# Substitutions in a minibinder against an AlpA family regulator

The target is an AlpA family transcriptional regulator from Comamonadaceae.

Target sequence: MNMQASTALPPVHRISTACEKLAISRATIYRMAKAGTIEIIKVGKGSARVTDASLRQLLTSKIVAPD

Starting binder sequence: DEPMSLEDALDFVFMAAVEAWTKVEKRIKSKKIADAVEDRLFGKVDGIPDNEIMEIFRNFKKQGLSYEEIREKLIEIFEEIAENILKEVEKEFQ

A model of the two together, with the target as the first chain:
């Protein structure tokens, strides 16, 4: 998270933001989280966030040559 | 209690669906059948309109349920849906 000011806390994103960035459905995000492909943390009363690190790792693997 | 946002309600519903699926998946021996059930279950969850998502929480809160009780109820509902889909898929794969 370096294109703008960052906080001292680890960066996370709302699931809707991750869906938008990856151009996939909410269902797919949660299935990826279950499979361990992306990391979700729970906050508050069961709300979910995607860690920025896992989102970056996934986006890098999709954009850069696979394998 | 603060009103739940749509975003929080969606997270709550999808996490309950994942937990329900995890329980049902354990009882399915065929990977082909499990994959088909998972696809249909999450297709149904993805298809719930936003206003219906919010209505689910409004109705449960009117009954006096805590968020944990609502979570448990949703897990049970999604388990039933997943089990019904399993029956349909098993018939198709005969």
């Amino acid at each position: 998270m370096n294109m703008q000011a960052s906080t001292a806390l680890p960066p996370v994103h709302r699931i809707s933001t991750a869906c938008e960035k990856l151009a996939i459905s909410r269902a797919t995000i949660y299935r990826m989280a279950k499979a361990g492909t992306i990391e979700i943390i729970k906050v508050g009363k069961g709300s979910a966030r995607v860690t920025d690190a896992s989102l970056r790792q996934l986006l890098t693997s999709k954009i850069v040559a696979p394998d | 209690d603060e009103p739940m946002s749509l975003e929080d309600a969606l997270d709550f519903v999808f996490m309950a669906a994942v937990e329900a699926w995890t329980k049902v998946e354990k009882r399915i021996k065929s990977k082909k059948i499990a994959d088909a059930v998972e696809d249909r279950l999450f297709g149904k969850v993805d298809g719930i309109p936003d206003n219906e998502i919010m209505e689910i929480f409004r109705n449960f809160k009117k009954q006096g349920l805590s968020y944990e009780e609502i979570r448990e109820k949703l897990i049970e509902i999604f388990e039933e849906i997943a089990e019904n889909i399993l029956k349909e898929v098993e018939k198709e794969f005969q």

All structures and effects on binding are computed predictions, not measurements.

(1) The first mutant combines W21L and D46E. Binder W21 in helix 1 rests on target K34, while D46 in helix 2 hydrogen-bonds to target S25 and touches A27. Predicted binding rises, and this mutant becomes the parent. Both new residues keep those contacts, and binder E38 gains a salt bridge to target K34. That pairing may help, but neither substitution can be credited separately.

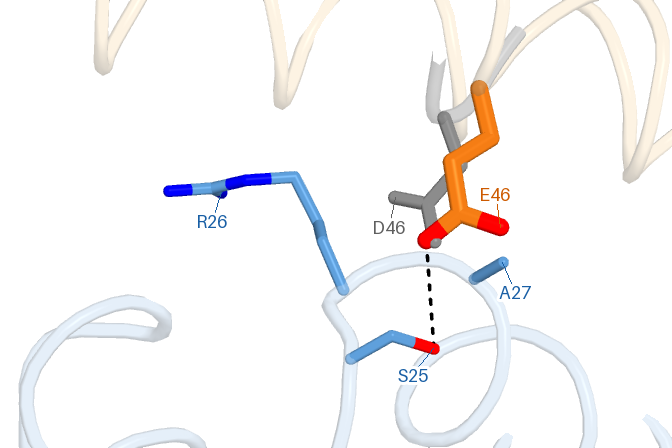
D46E beside target S25, R26 and A27, with the old side chain gray, the new one orange and target residues blue. The close-ups each come from a single predicted structure, whose polar contacts are dashed; the text counts only contacts that most of the models share.

(2) E2P alters a binder loop residue with no steady target contact. According to the model, it likely leaves binding unchanged, and the parent is kept. The proline also stays clear of the target.

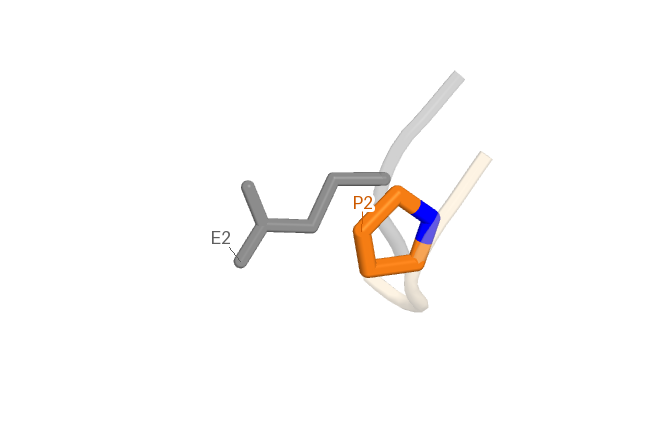
E2P, with no target residue close enough to draw.

(3) F42W enlarges a helix 2 aromatic that lies against target Y30 and R31. Applied to the parent, it is predicted to be neutral and is not retained. Tryptophan keeps these contacts and reaches target A27, suggesting room for a larger ring but no need for one.

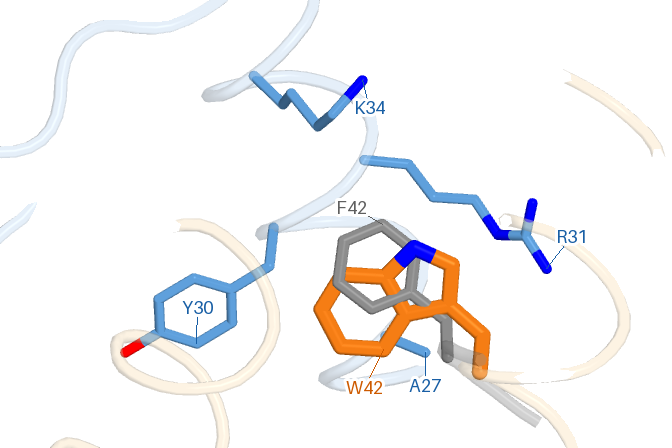
F42W with target A27, Y30, R31 and K34.

(4) L10K, M15S and E25K all fall in helix 1. Binder L10 touches target R26, M15 spans target Y30, K42, G46 and A48, and E25 pairs with target K34. With these in place, the modelled binder plausibly binds worse, so the parent stands. The new lysines face like charges at target R26 and K34, and serine reaches only G46. Repulsion and lost packing may both contribute.

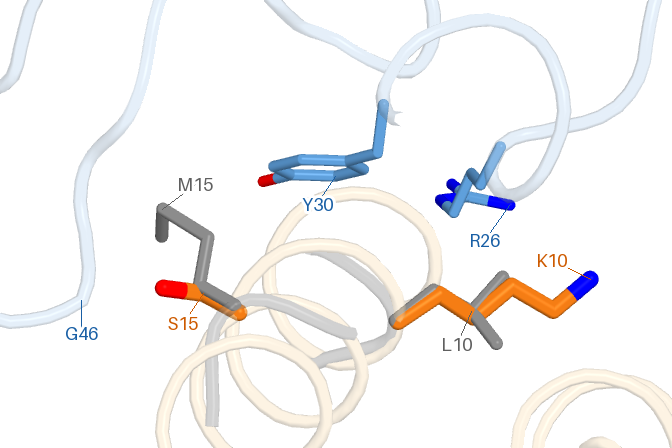
M15S and L10K with target R26, Y30 and G46, the old binder overlaid on the new pose.

(5) E7D shortens a helix 1 acid that salt-bridges to target R14 and hydrogen-bonds to S16. The mutant is predicted to match the parent and is set aside. Aspartate keeps the bond to target S16 and pairs with R26 instead, apparently an even exchange.

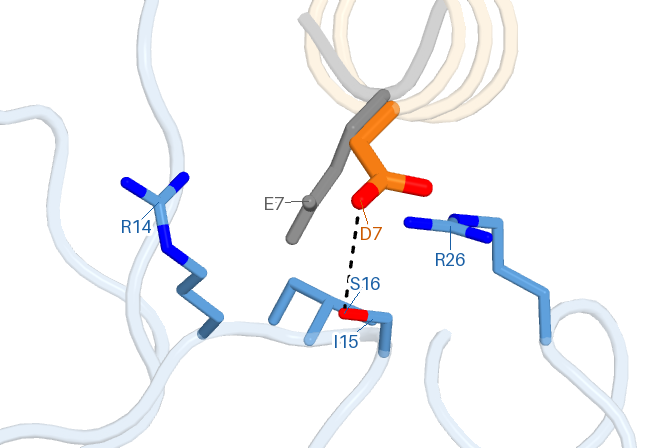
E7D with target R14, I15, S16 and R26.

(6) This mutant combines E7Y, V18A and E25D. Binder E7 engages target R14 and S16, V18 sits against target Y30 and K34, and E25 pairs with K34. Computed binding drops sharply, and the parent is kept. Aspartate preserves the salt bridge, but tyrosine only grazes target R26 and alanine scarcely reaches K34. Lost polar bonds at position 7 and lost packing at 18 are the likely costs.

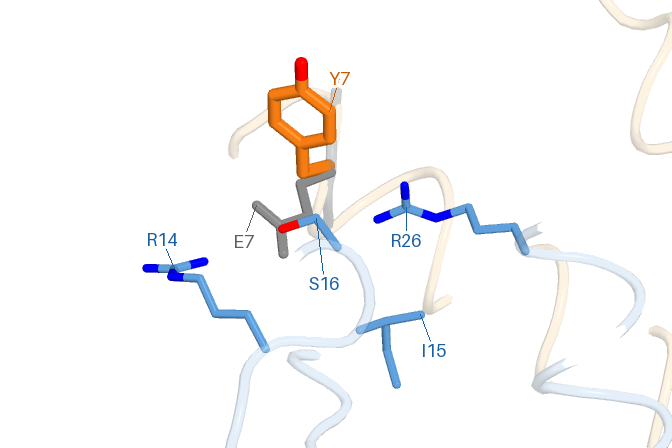
E7Y with target R14, I15, S16 and R26.

(7) M15L replaces the binder methionine lying across target Y30, K42, G46 and A48. The model suggests no real effect on binding, and methionine stays. Leucine touches only target Y30 and K42, so nonpolar contact with these side chains may be what matters most.

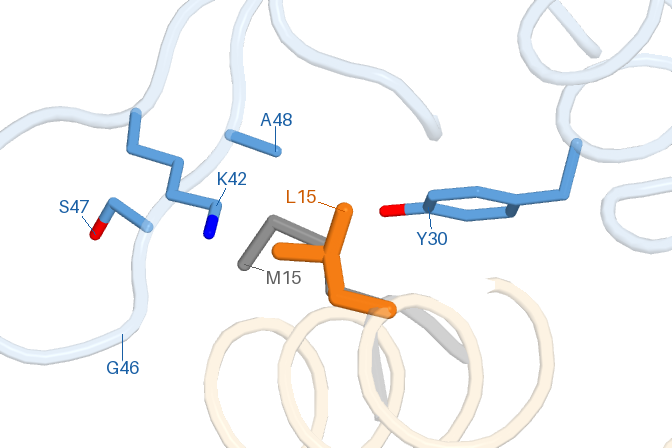
M15L with target Y30, K42, G46, S47 and A48.

(8) F12M, F14T and Y67M remove aromatic rings from the binder. F12 touches target G46, F14 covers target R26, A27 and Y30, and Y67 in helix 4 meets target K45. Applied to the parent, the set strongly disfavors predicted binding and is discarded. The model cannot place this binder reliably, so its contacts are unknown. The rings probably supply important packing, though their shares cannot be separated.

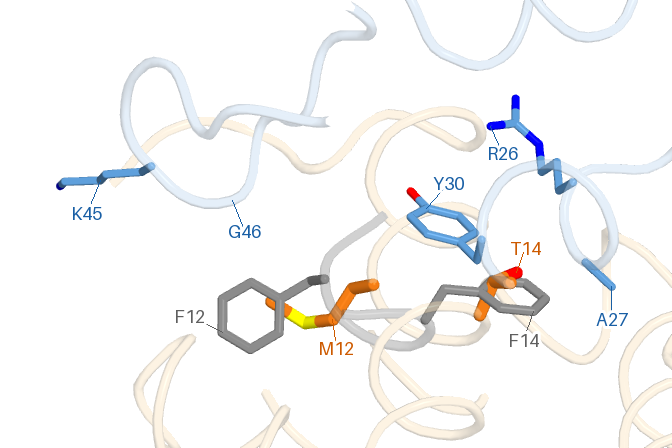
F14T and F12M with target R26, A27, Y30, K45 and G46.

(9) E46K reverses the charge of the binder residue that hydrogen-bonds to target S25 and touches A27. With lysine in place, binding is expected to be weaker, and glutamate stays. Only the contact with target A27 survives. Besides losing the hydrogen bond, lysine probably suits this arginine-rich surface less well than an acid.

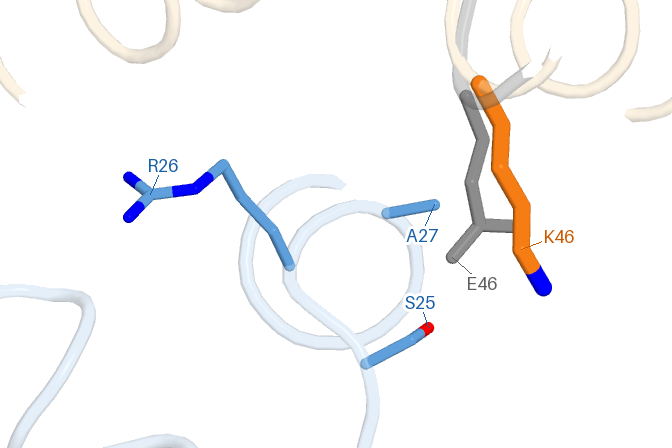
E46K with target S25, R26 and A27.

(10) This mutant carries D8H, L10Q and Y67E. Binder D8 hydrogen-bonds to target S47, L10 touches target R26, and Y67 rests on target K45. It is predicted to underperform the parent and is dropped. Histidine lies against target G46 without the S47 bond, glutamine adds a hydrogen bond to R26, and glutamate touches K45 without a salt bridge. The new bond may not repay the loss of an acid and of nonpolar surface.

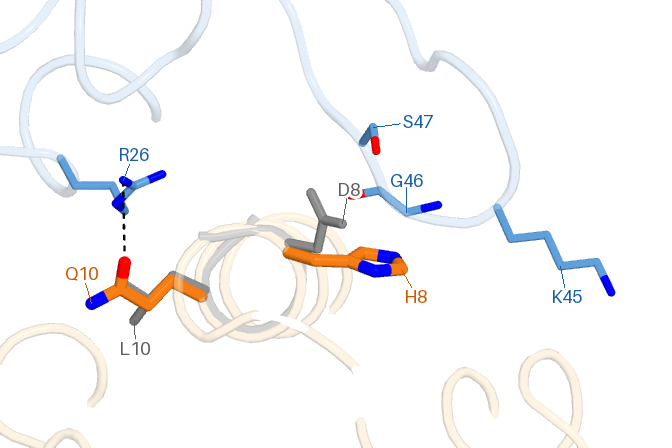
D8H and L10Q with target R26, K45, G46 and S47.

(11) E25D, now alone, shortens the binder acid paired with target K34. Modelled binding holds steady, and the parent is unchanged. The salt bridge persists, so either length seems adequate, and mutant 6 probably suffers from its other substitutions.

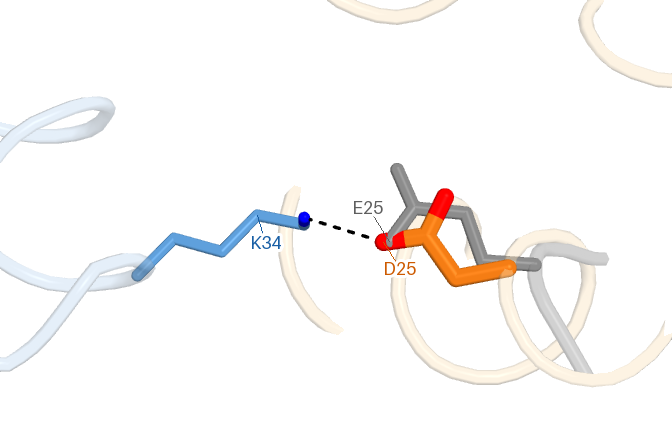
E25D with target K34.

(12) P3I, E7D and L10V come together. Binder P3 is a loop residue without steady target contact, E7 engages target R14 and S16, and L10 touches target R26. By the model's estimate, the set likely enhances binding, and it becomes the parent.

Binder I3 makes no steady contact, while V10 still touches target R26. Binder D7 keeps the S16 bond and bridges target R14 and R26, and binder D8 gains salt bridges to target R14 and R49. This richer charge network may outweigh the lost bond between binder E46 and target S25. E7D alone is predicted to be neutral, so the gain seems to need at least one of its companions.

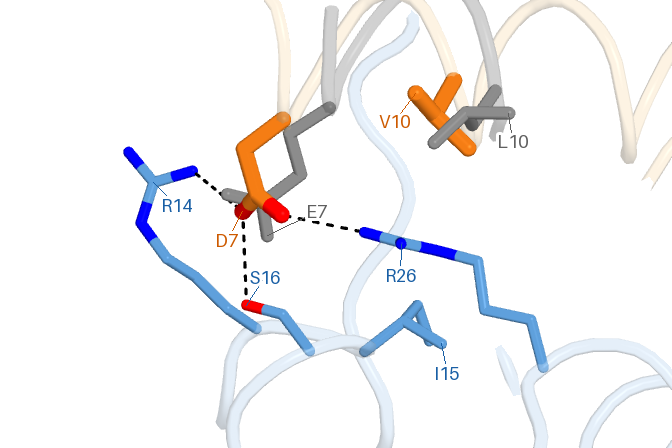
E7D and L10V with target R14, I15, S16 and R26.

(13) E38S removes a helix 2 acid that touches and salt-bridges to target K34. Applied to the parent, it favors predicted binding and is carried forward. Serine keeps the contact without the charge pair, while binder F12 settles against target K45 and G46. A small shift in fit may be responsible, but the local contacts do not explain the gain.

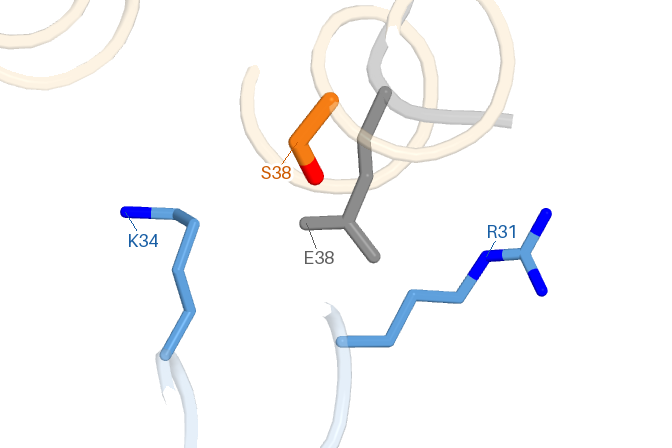
E38S with target R31 and K34.

(14) D50E and E55S alter helix 3 residues with no steady target contact. With both in place, the modelled binder plausibly binds as before, and the parent is kept. Neither new residue engages the target.

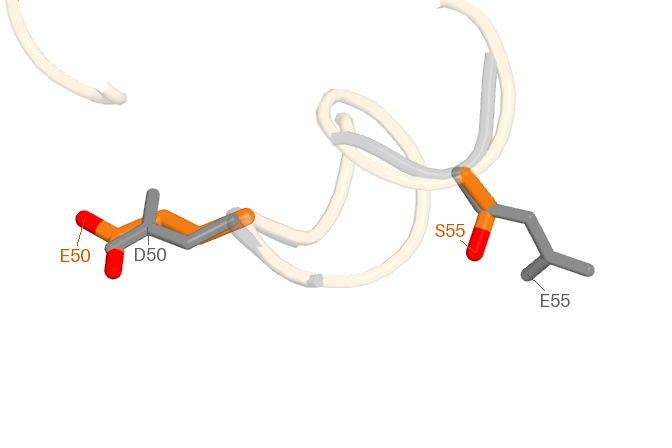
D50E and E55S, with no target residue close enough to draw.

(15) M15E is paired with E68D. Binder M15 lies on target Y30, K42 and A48, whereas E68 in helix 4 has no steady contact. The mutant is predicted to fall far short of the parent and is discarded. Binder D68 gains a salt bridge to target K45, but E15 touches only K42, and binder D7 and D8 lose contacts. A carboxylate probably fits poorly on the largely nonpolar patch that methionine covers.

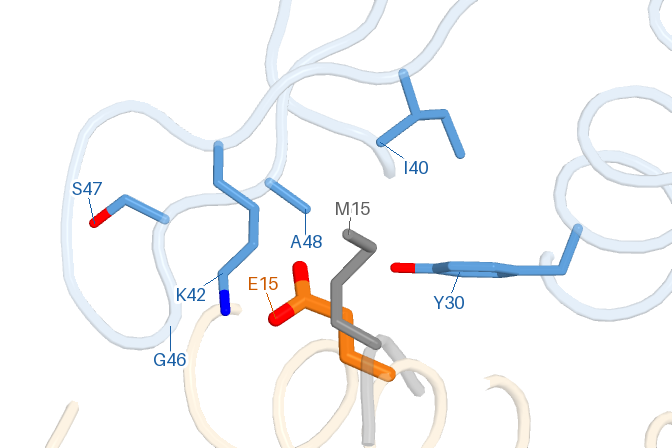
M15E with target Y30, I40, K42, G46, S47 and A48.

(16) D8T and F14W both fall in helix 1. Binder D8 bridges target R14 and R49 and bonds to S47, while F14 covers target R26, A27 and Y30. Predicted binding drops steeply, and the parent stands. Tryptophan keeps the same partners, but threonine forms no salt bridges and only brushes target S47. The missing acid is the more visible cost, although the larger ring may also disturb the fit.

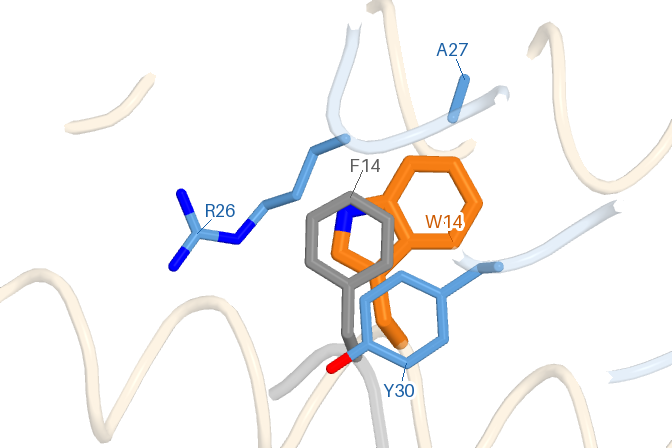
F14W with target R26, A27 and Y30.

(17) M15E, at the binder's contact with target Y30, K42 and A48, is now combined with D50E, away from the interface. The model indicates that binding is likely much diminished, and neither is kept. Glutamate merely skims the patch, and binder D8 loses target S47 and R49. Since D50E appears harmless in mutant 14, M15E is the probable cause.

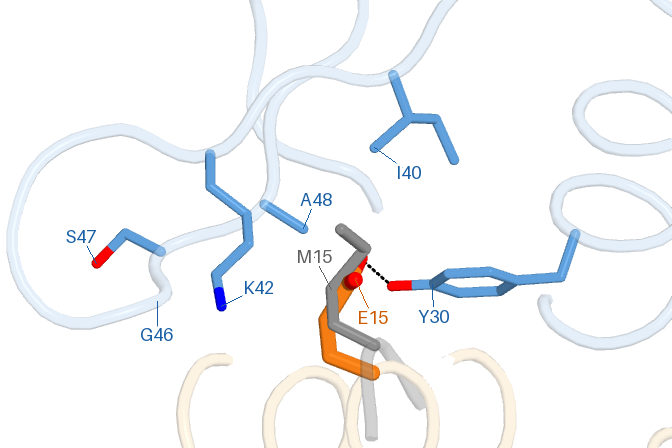
M15E with target Y30, I40, K42, G46, S47 and A48.

(18) This mutant combines F14M, M15E and F42W. Binder F14 covers target R26, A27 and Y30, M15 meets target Y30, K42 and A48, and F42 lies on target A27, Y30, R31 and K34. Applied to the parent, the set strongly disfavors computed binding and is dropped. Binder M14 loses target A27, W42 loses K34, and D8 again loses R49. Binder E15 does salt-bridge to target K42, but this apparently cannot compensate for the disrupted packing.

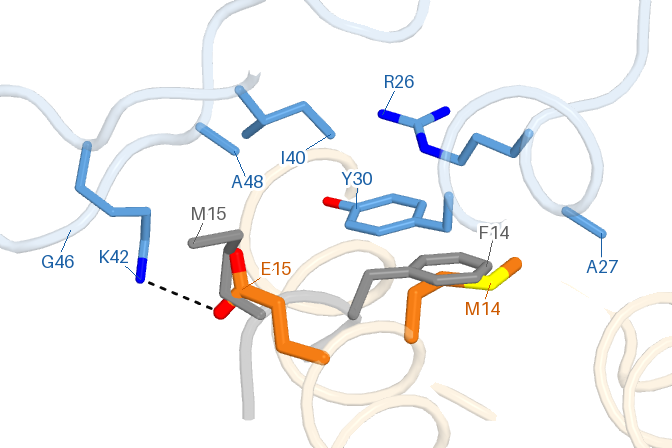
M15E and F14M with target R26, A27, Y30, I40, K42, G46 and A48.

The best design is mutant 13, carrying P3I, E7D, L10V, W21L, E38S and D46E. Its interface is modelled with confidence, and it is predicted to bind far better than the starting design.

Final binder sequence: DEIMSLDDAVDFVFMAAVEALTKVEKRIKSKKIADAVSDRLFGKVEGIPDNEIMEIFRNFKKQGLSYEEIREKLIEIFEEIAENILKEVEKEFQ

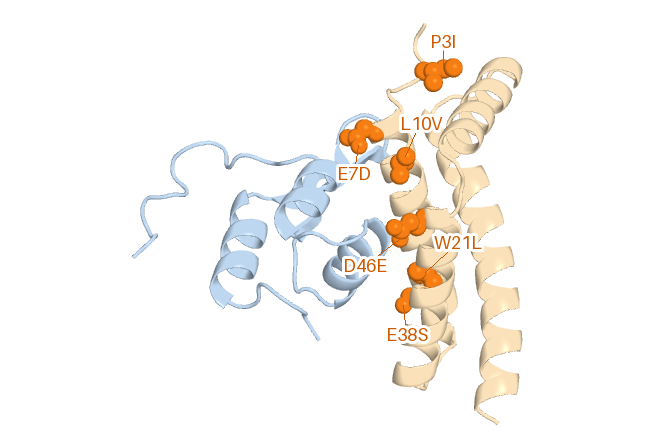
The final complex, with the target pale blue, the binder pale orange and side chains that differ from the start as orange spheres.

The predictions favor a nonpolar center bordered by acids. Binder F14, M15, V18 and F42 gather around target Y30, while binder F12 and Y67 rest on target K45. Position 15 accepts methionine or leucine, position 42 accepts phenylalanine or tryptophan, and position 14 is best left as phenylalanine on the available evidence. Leucine or valine at binder position 10 suits target R26.

Around this center, binder acids at 7, 8 and 11 meet target R14, R26 and R49, those at 25 and 39 meet target K34 and R31, and one at 46 sits beside target A27. Binder positions 11 and 39 are never varied, so their importance is inferred from contacts alone.

The predictions argue against lysines facing this basic surface, loss of the acids at 7 and 8, and removal of the aromatic rings, though much of that evidence comes from combined substitutions. Extra negative charge is not always favored: serine improves on glutamate at binder position 38, and every mutant with glutamate at 15 is predicted to bind far worse.